Designing a minibinder for a Deltaproteobacteria nucleotidyltransferase family protein

The target is a nucleotidyltransferase family protein from a Deltaproteobacteria bacterium.

Target sequence: MTLALDEKVAALERTFDAAEIPHAFGGAIALAYYATPRGTHDVDINLFVPASELGRVLGALAPLGVGPPGEAARRQSERDGQLRVRWDRTPLDLFFSYDALHDACRERRRRVGFAGEQITILSAEDLAIFKVLFAREKDWRDLRELLFAQGERFDRDYTTGWLERILAPSDERLARFRALFES

Starting binder sequence: MEEIEREKRVDKDNLLYYVRVIVVKTGGGRPRLLAIVKRMVGGEPDIKFLMEYDDVDEDDIEEELIRRLRR

In silico complex, binder last:
Amino acid sequence: MTLALDEKVAALERTFDAAEIPHAFGGAIALAYYATPRGTHDVDINLFVPASELGRVLGALAPLGVGPPGEAARRQSERDGQLRVRWDRTPLDLFFSYDALHDACRERRRRVGFAGEQITILSAEDLAIFKVLFAREKDWRDLRELLFAQGERFDRDYTTGWLERILAPSDERLARFRALFES
Amino acid sequence: MEEIEREKRVDKDNLLYYVRVIVVKTGGGRPRLLAIVKRMVGGEPDIKFLMEYDDVDEDDIEEELIRRLRR
């Protein structure tokens, strides 16, 4: 009776479309279109609405069986615009919007084939930007794989330009990103 | 989290599918297997299946993926 992971992803796409909540899948799901797929249990979703729209988002998700967030998760979303909820055993990582970067990401979204339907994903460049901002070691591994697979198709100037707007010149994440292009 | 990856290319109906089975163990629980079936459509990547399985043999997953490709 539990939906398969691809059925959950497709249902999320349809649900957000029907609720007119602009969105894009990120993380490993988006990465699978730009590099060799890697494993994930989580579904990462960028929501191009402010965190103040949380009630509408949760209201759209509730009929699917998505559980409400715990108090700690709700408080974290108020601090950083990131919320984790669960659909059965599947964590959903929701990322709310609050910056001009998110507007650019929304405009650059791609529609791609998924499980006989279409879903909306981040562009390769916007996915890379978020990975630099999160800066976990797995994000740096993903960046290397993404840059290798995309090669000259990857818009380095666009990506670096946004990172320079967002990060202080001395931020080590910016230096580390630039180093990925030096052998 | 522990990942064990298997990669297999499957030729079906003159279409080449990229099949990747990834065994992911969650702490304190049973392992979950992730299977991704991907191919190129019109020069663009397309994901056919993305599925999770609990406590299943790797051979059973491969057999299930083959059955789904035959549909």

All structures and outcomes described here are computed, so they are plausible predictions that no measurement has verified.

1. Q: What does L34E/M51F do, in the binder's third and fourth strands? A: The calculation disfavors it. An aliphatic side chain becomes acidic and a flexible methionine becomes aromatic, but neither the starting design nor this candidate docks convincingly, so contacts cannot explain the difference. The start remains the parent sequence.

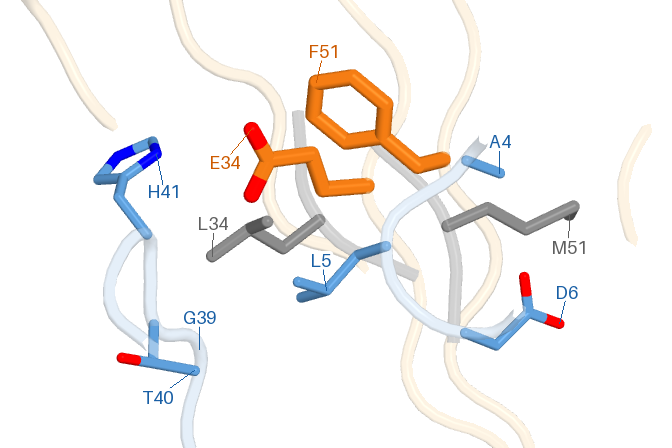
L34E/M51F near target Leu5, Asp6 and His41, with old side chains in gray, new ones in orange and target residues in blue. Each close-up shows one of several predicted models, with close polar atoms joined by dashes; a bond that most other predictions lack is treated as absent in the text.

2. Q: How does D46T/I47L fare, at neighboring positions in the fourth strand? A: It comes out behind in the prediction. The pair removes a negative charge and moves a hydrophobic branch farther from the backbone. The binder's placement stays uncertain, and both substitutions are dropped.

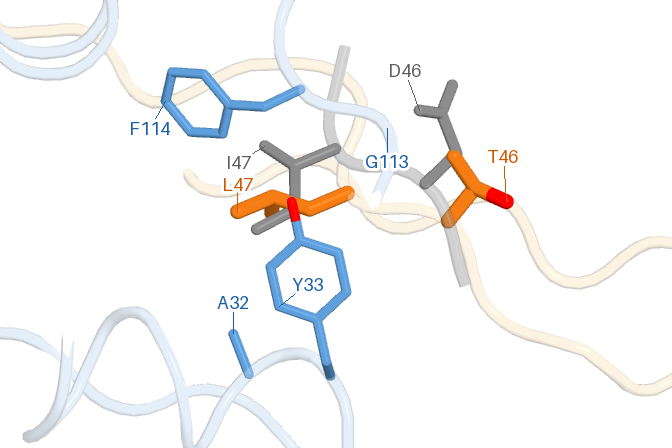
D46T/I47L with target Tyr33, Gly113 and Phe114.

3. Q: What follows from Y18F/D54I, in the second strand and a loop? A: The candidate is predicted to bind worse. Both substitutions remove polar groups, a hydroxyl and a carboxylate, but no reliable binding arrangement emerges to interpret. The parent sequence stays.

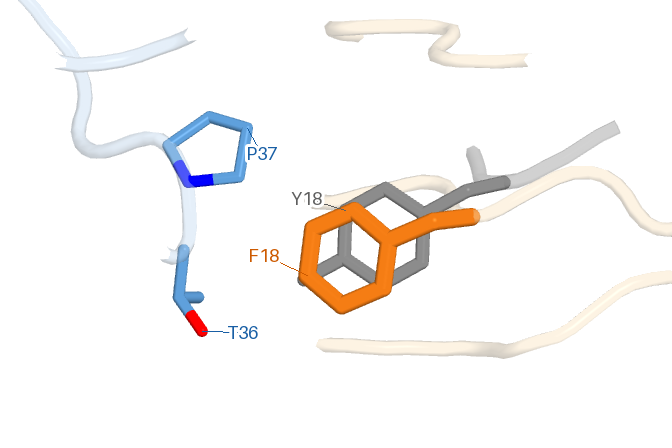
Y18F with target Thr36 and Pro37.

4. Q: What about I47M alone? A: By the model, it is less likely to bind. Methionine is more flexible than isoleucine and generally less inclined to form a strand. That may matter here, though without a trustworthy complex it is only a guess.

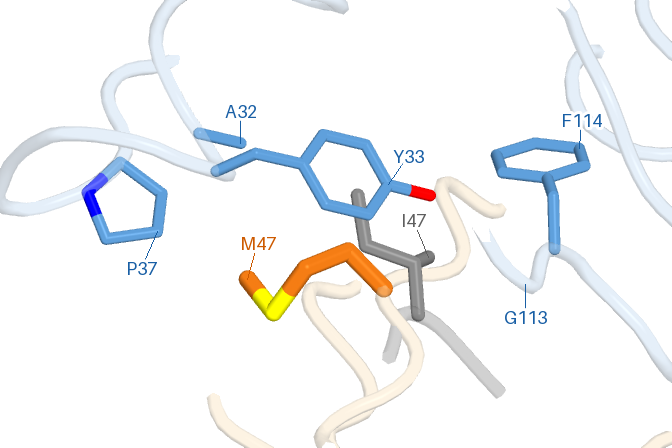
I47M with target Tyr33, Pro37 and Phe114.

5. Q: How does the model treat L34R/D54E? A: It disfavors the pair, which puts a positive charge in the third strand and lengthens an acidic loop residue. Docking is still unresolved. Both charged replacements for binder Leu34 have now lost, but each came with another substitution.

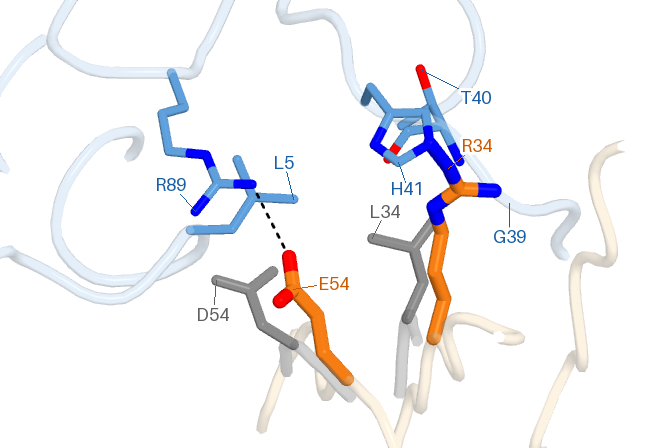
L34R/D54E with target Thr40, His41 and Arg89.

6. Q: What is the effect of E44N, in the fourth strand? A: Predicted binding is worse. A shorter, neutral amide replaces the carboxylate, and again there is no dependable interface to explain the result. The starting design is still the parent sequence.

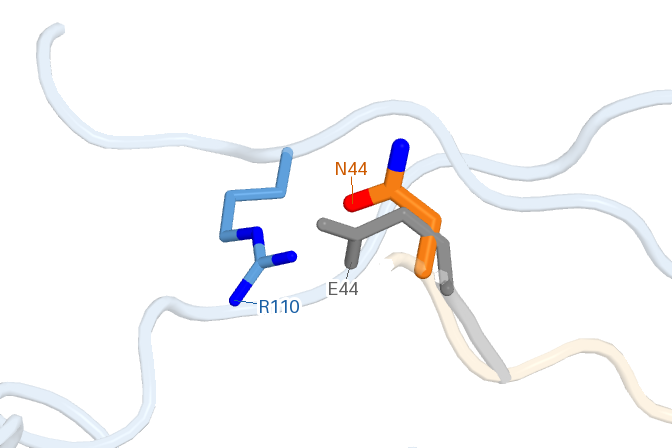
E44N with target Arg110.

7. Q: What happens with I22F/V24E, both in the second strand? A: This candidate is favored by the calculation, and it gains a defined position on the target. Binder Phe22 lies against the target's loop at Pro37, Arg38 and Gly39, while binder Glu24 hydrogen-bonds to target His41. A flat ring plausibly suits the proline and exposed backbone, and a carboxylate can accept a hydrogen bond from histidine. Neither substitution is tested alone, so they enter the parent sequence with shared credit.

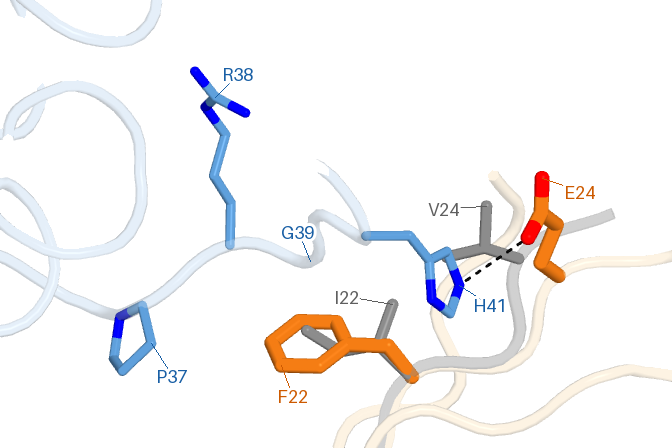
I22F/V24E with target Pro37, Arg38, Gly39 and His41.

8. Q: What does the charge reversal E5K do in the first strand? A: It comes out ahead in the prediction and is carried forward. Binder Glu5 only grazes target Thr36, and Lys5 makes no lasting contact. Elsewhere, binder Arg20 gains a hydrogen bond to the backbone of target Pro37, and binder Lys38 settles against that proline. Binder Phe22, Leu34 and Leu50 lose contact with target Pro37, Gly39 and Ile29, respectively. The benefit seems indirect, and this mixed exchange does not clearly explain it.

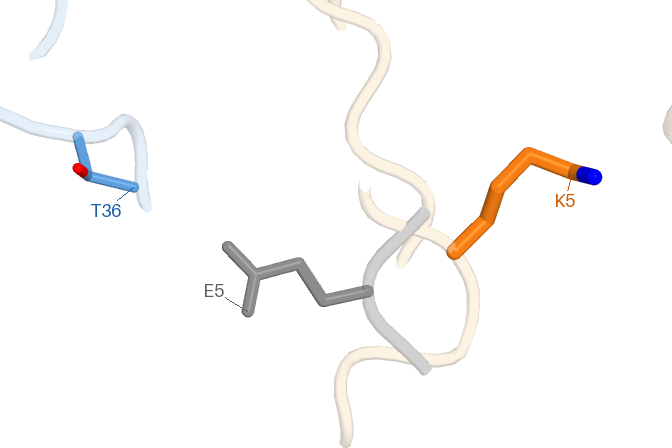
E5K with target Thr36.

9. Q: How does R20D/D46E fare, in the second and fourth strands? A: It is predicted to bind far better and becomes the parent sequence. Binder Asp20 still touches target Pro37 but lacks the arginine's backbone hydrogen bond, while binder Glu46 meets target Gly113 as the aspartate did. Binder Arg6 gains contact with target Thr36, and binder Lys38 leaves Pro37. These small shifts hardly account for the gain. Removing a positive charge near the loop bearing target Arg38 might help, but neither substitution is isolated.

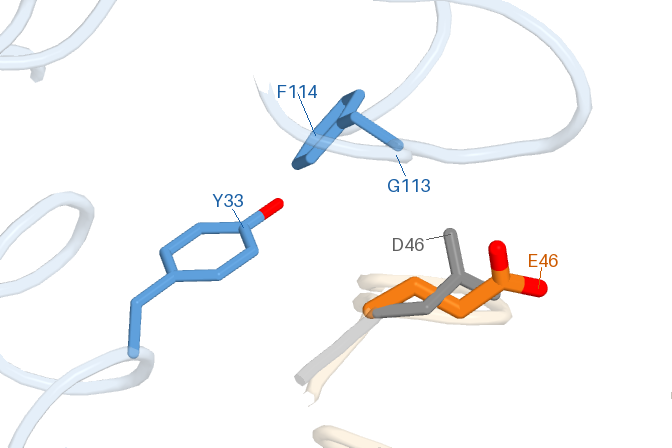
D46E with target Tyr33, Gly113 and Phe114.

10. Q: What comes of I36F/E52D, in the third and fourth strands? A: The calculation strongly disfavors it. In the parent sequence, binder Ile36 rests on target Pro37, and binder Glu52 lies against target Leu5 and His41, hydrogen-bonding to the histidine. With a bulkier ring at one position and a shorter acid at the other, the model no longer places the binder reliably. Either could be responsible.

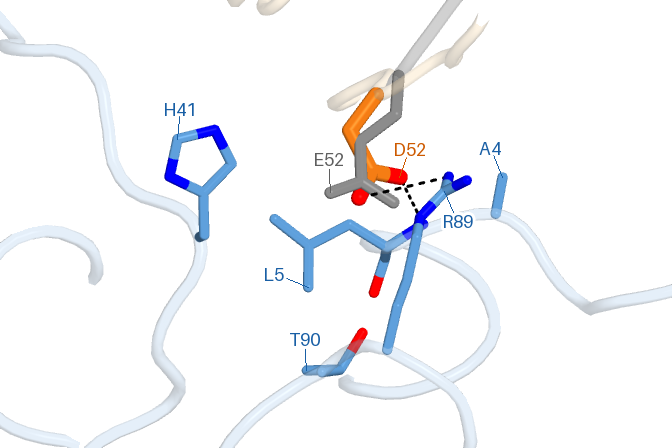
E52D with target Leu5, His41 and Arg89.

11. Q: And E52D on its own? A: It is far less likely to bind, by the model, and the docking again becomes uncertain. Aspartate keeps the charge but is one methylene shorter, which suggests that binder Glu52 needs its length to reach target His41 while touching Leu5. This substitution could explain the previous loss by itself, leaving the effect of I36F unknown.

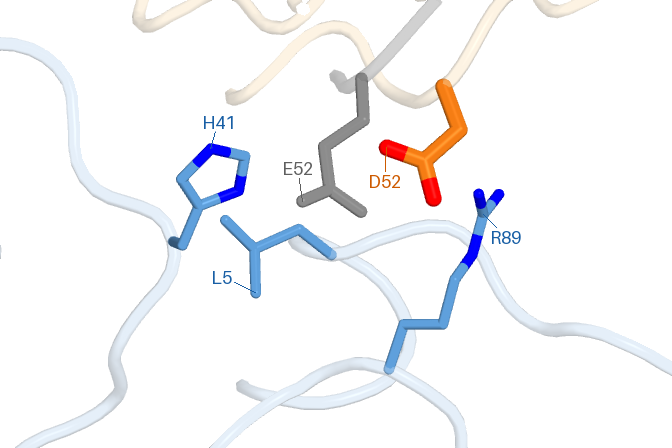
E52D with target Leu5, His41 and Arg89.

12. Q: What does D20G/R32H do, in the second and third strands? A: It falls far behind in the prediction. Binder Asp20 touches target Pro37, and binder Arg32 lies against target His41 and Arg89 despite the nearby like charge. Neither replacement holds a steady contact. Binder Tyr18 picks up target Thr36 and Pro37, but binder Leu34 and Glu52 no longer sit against target His41, and the salt bridge from binder Arg68 to target Asp6 disappears. Lost side-chain reach or a glycine-loosened strand could be the cause.

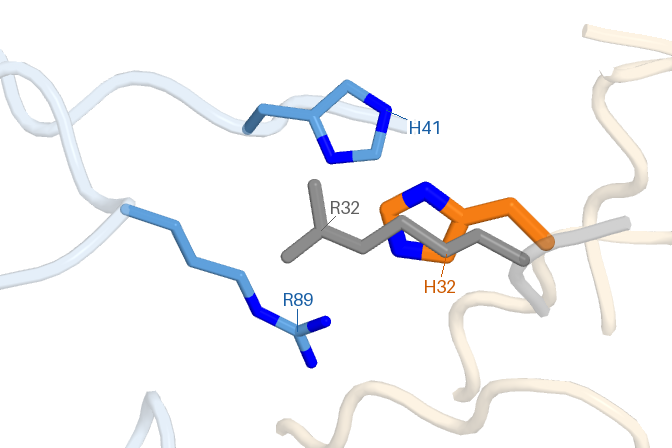
R32H with target His41 and Arg89.

13. Q: What is the result of P45V, in the fourth strand? A: Predicted binding is much worse. Binder Pro45 sits against Tyr33 in a target helix, whereas the valine candidate has no well-defined placement. Proline rings often nestle against aromatic faces and also restrain the backbone. Valine, though hydrophobic, probably cannot replace that combination.

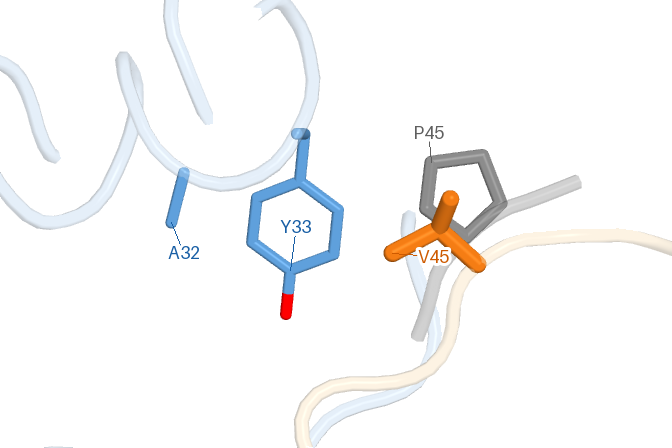
P45V with target Ala32 and Tyr33.

14. Q: How does M1Q/E46R fare, at the binder's N-terminus and in its fourth strand? A: The pair is heavily disfavored by the calculation. Binder Met1 touches target Gly39 and His41, contacts that the more polar glutamine does not sustain. Binder Arg46 still meets target Gly113, as glutamate does. The lost methionine contacts may be the cost, but so may the charge reversal.

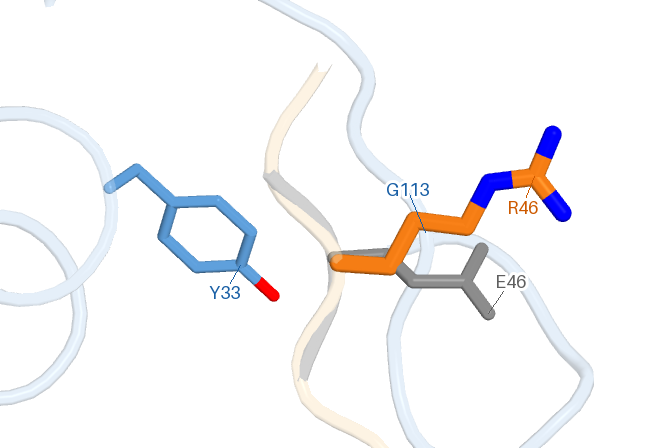
E46R with target Tyr33 and Gly113.

15. Q: What follows from L34A/K38F, both in the third strand? A: The model rates it much less likely to bind. Binder Leu34 fits against target Thr40 and His41, while alanine merely brushes that loop. Binder Lys38 hydrogen-bonds to the backbone of target Ala32 and Ala35, and phenylalanine, which has no side-chain donor, touches target Pro37 instead. Binder Arg6, Asp20 and Glu24 also lose their links to target Thr36, Pro37 and His41, respectively. Both substitutions plausibly weaken the hold on this loop, in unknown shares.

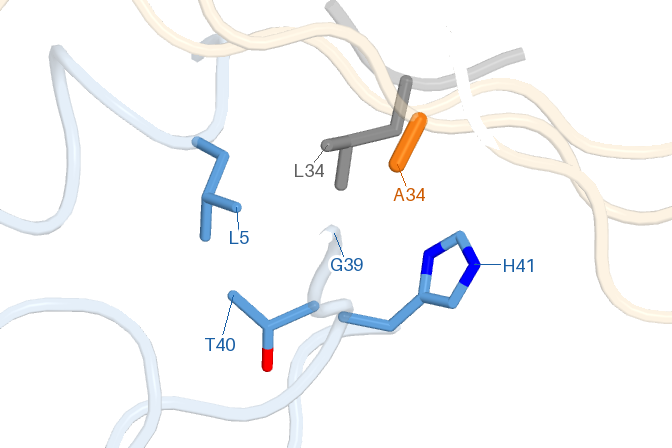
L34A with target Gly39, Thr40 and His41.

16. Q: What does R6E do in the first strand? A: It is predicted to bind far worse. Binder Arg6 leans on target Thr36, but glutamate finds no stable partner, and a new contact between binder Lys38 and target Pro37 does not compensate. The arginine's length, its charge or both appear to matter.

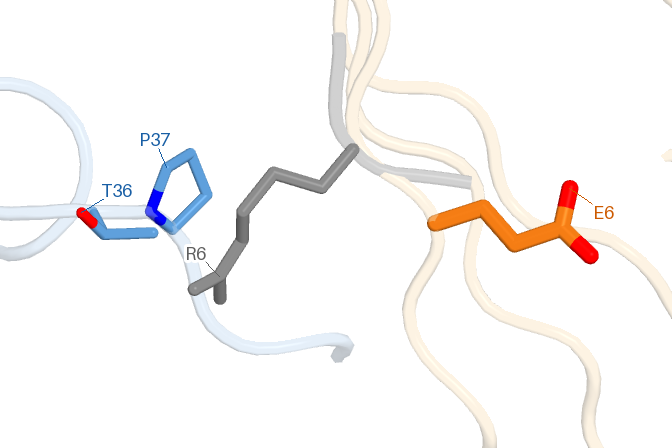
R6E with target Thr36 and Pro37.

17. Q: What about M51L/Y53D, in the fourth strand? A: It comes out well behind in the prediction, with no reliable docking. In the parent sequence, binder Met51 touches target Ala4, while binder Tyr53 has no consistent target contact. Branched leaving methionine's place to leucine could spoil the fit, or aspartate, a poor strand former, could unsettle the binder around Glu52. The pair does not distinguish these possibilities.

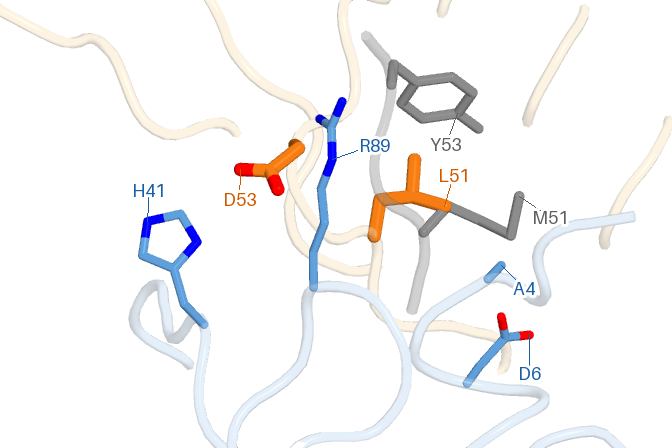
M51L/Y53D with target Ala4, Asp6, His41 and Arg89.

The best design overall is candidate 9, which carries E5K/R20D/I22F/V24E/D46E. It is predicted to bind far better than the start, with a confidently modelled interface.

Final binder sequence: MEEIKREKRVDKDNLLYYVDVFVEKTGGGRPRLLAIVKRMVGGEPEIKFLMEYDDVDEDDIEEELIRRLRR

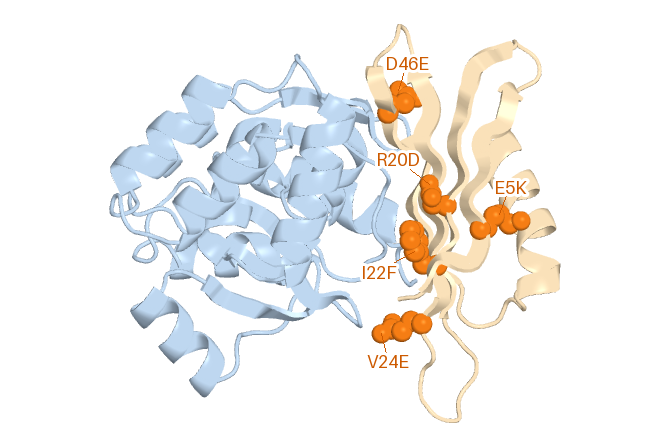
The final complex, with the target in pale blue, the binder in pale orange and side chains that differ from the start as orange spheres.

The predictions favor a binder that covers the target loop from Thr36 to His41. Toward Thr36 and Pro37, that means a long, basic Arg6, a small Asp20, an aromatic Phe22 and an aliphatic Ile36. Toward target His41, it means hydrophobic Met1 and Leu34, a long Arg32, and glutamates at 24 and 52 for hydrogen bonding. Binder Lys38 supplies a donor to the target backbone at Ala32 and Ala35.

The binder's fourth strand carries much of the remaining modelled interface. Its Pro45 and Ile47 provide nonpolar contact with target Tyr33, and its Ile47 and Leu50 with target Phe114. Backbone hydrogen bonds join binder Ile47 to target Gly113 and Ala115, and binder Leu50 to target Asp6. Binder Glu44, Asp54 and Arg68 form salt bridges with target Arg110, Arg89 and Asp6, respectively.

The clearest things to avoid, by the calculation, are shortening binder Glu52, replacing Pro45 with valine and making position 6 acidic, each very costly alone. The predictions also favor lysine over glutamate at binder position 5, and keeping Met1, Asp20, Arg32, Leu34, Lys38, Glu46, Met51 and Tyr53, although the evidence for those eight comes only from paired substitutions.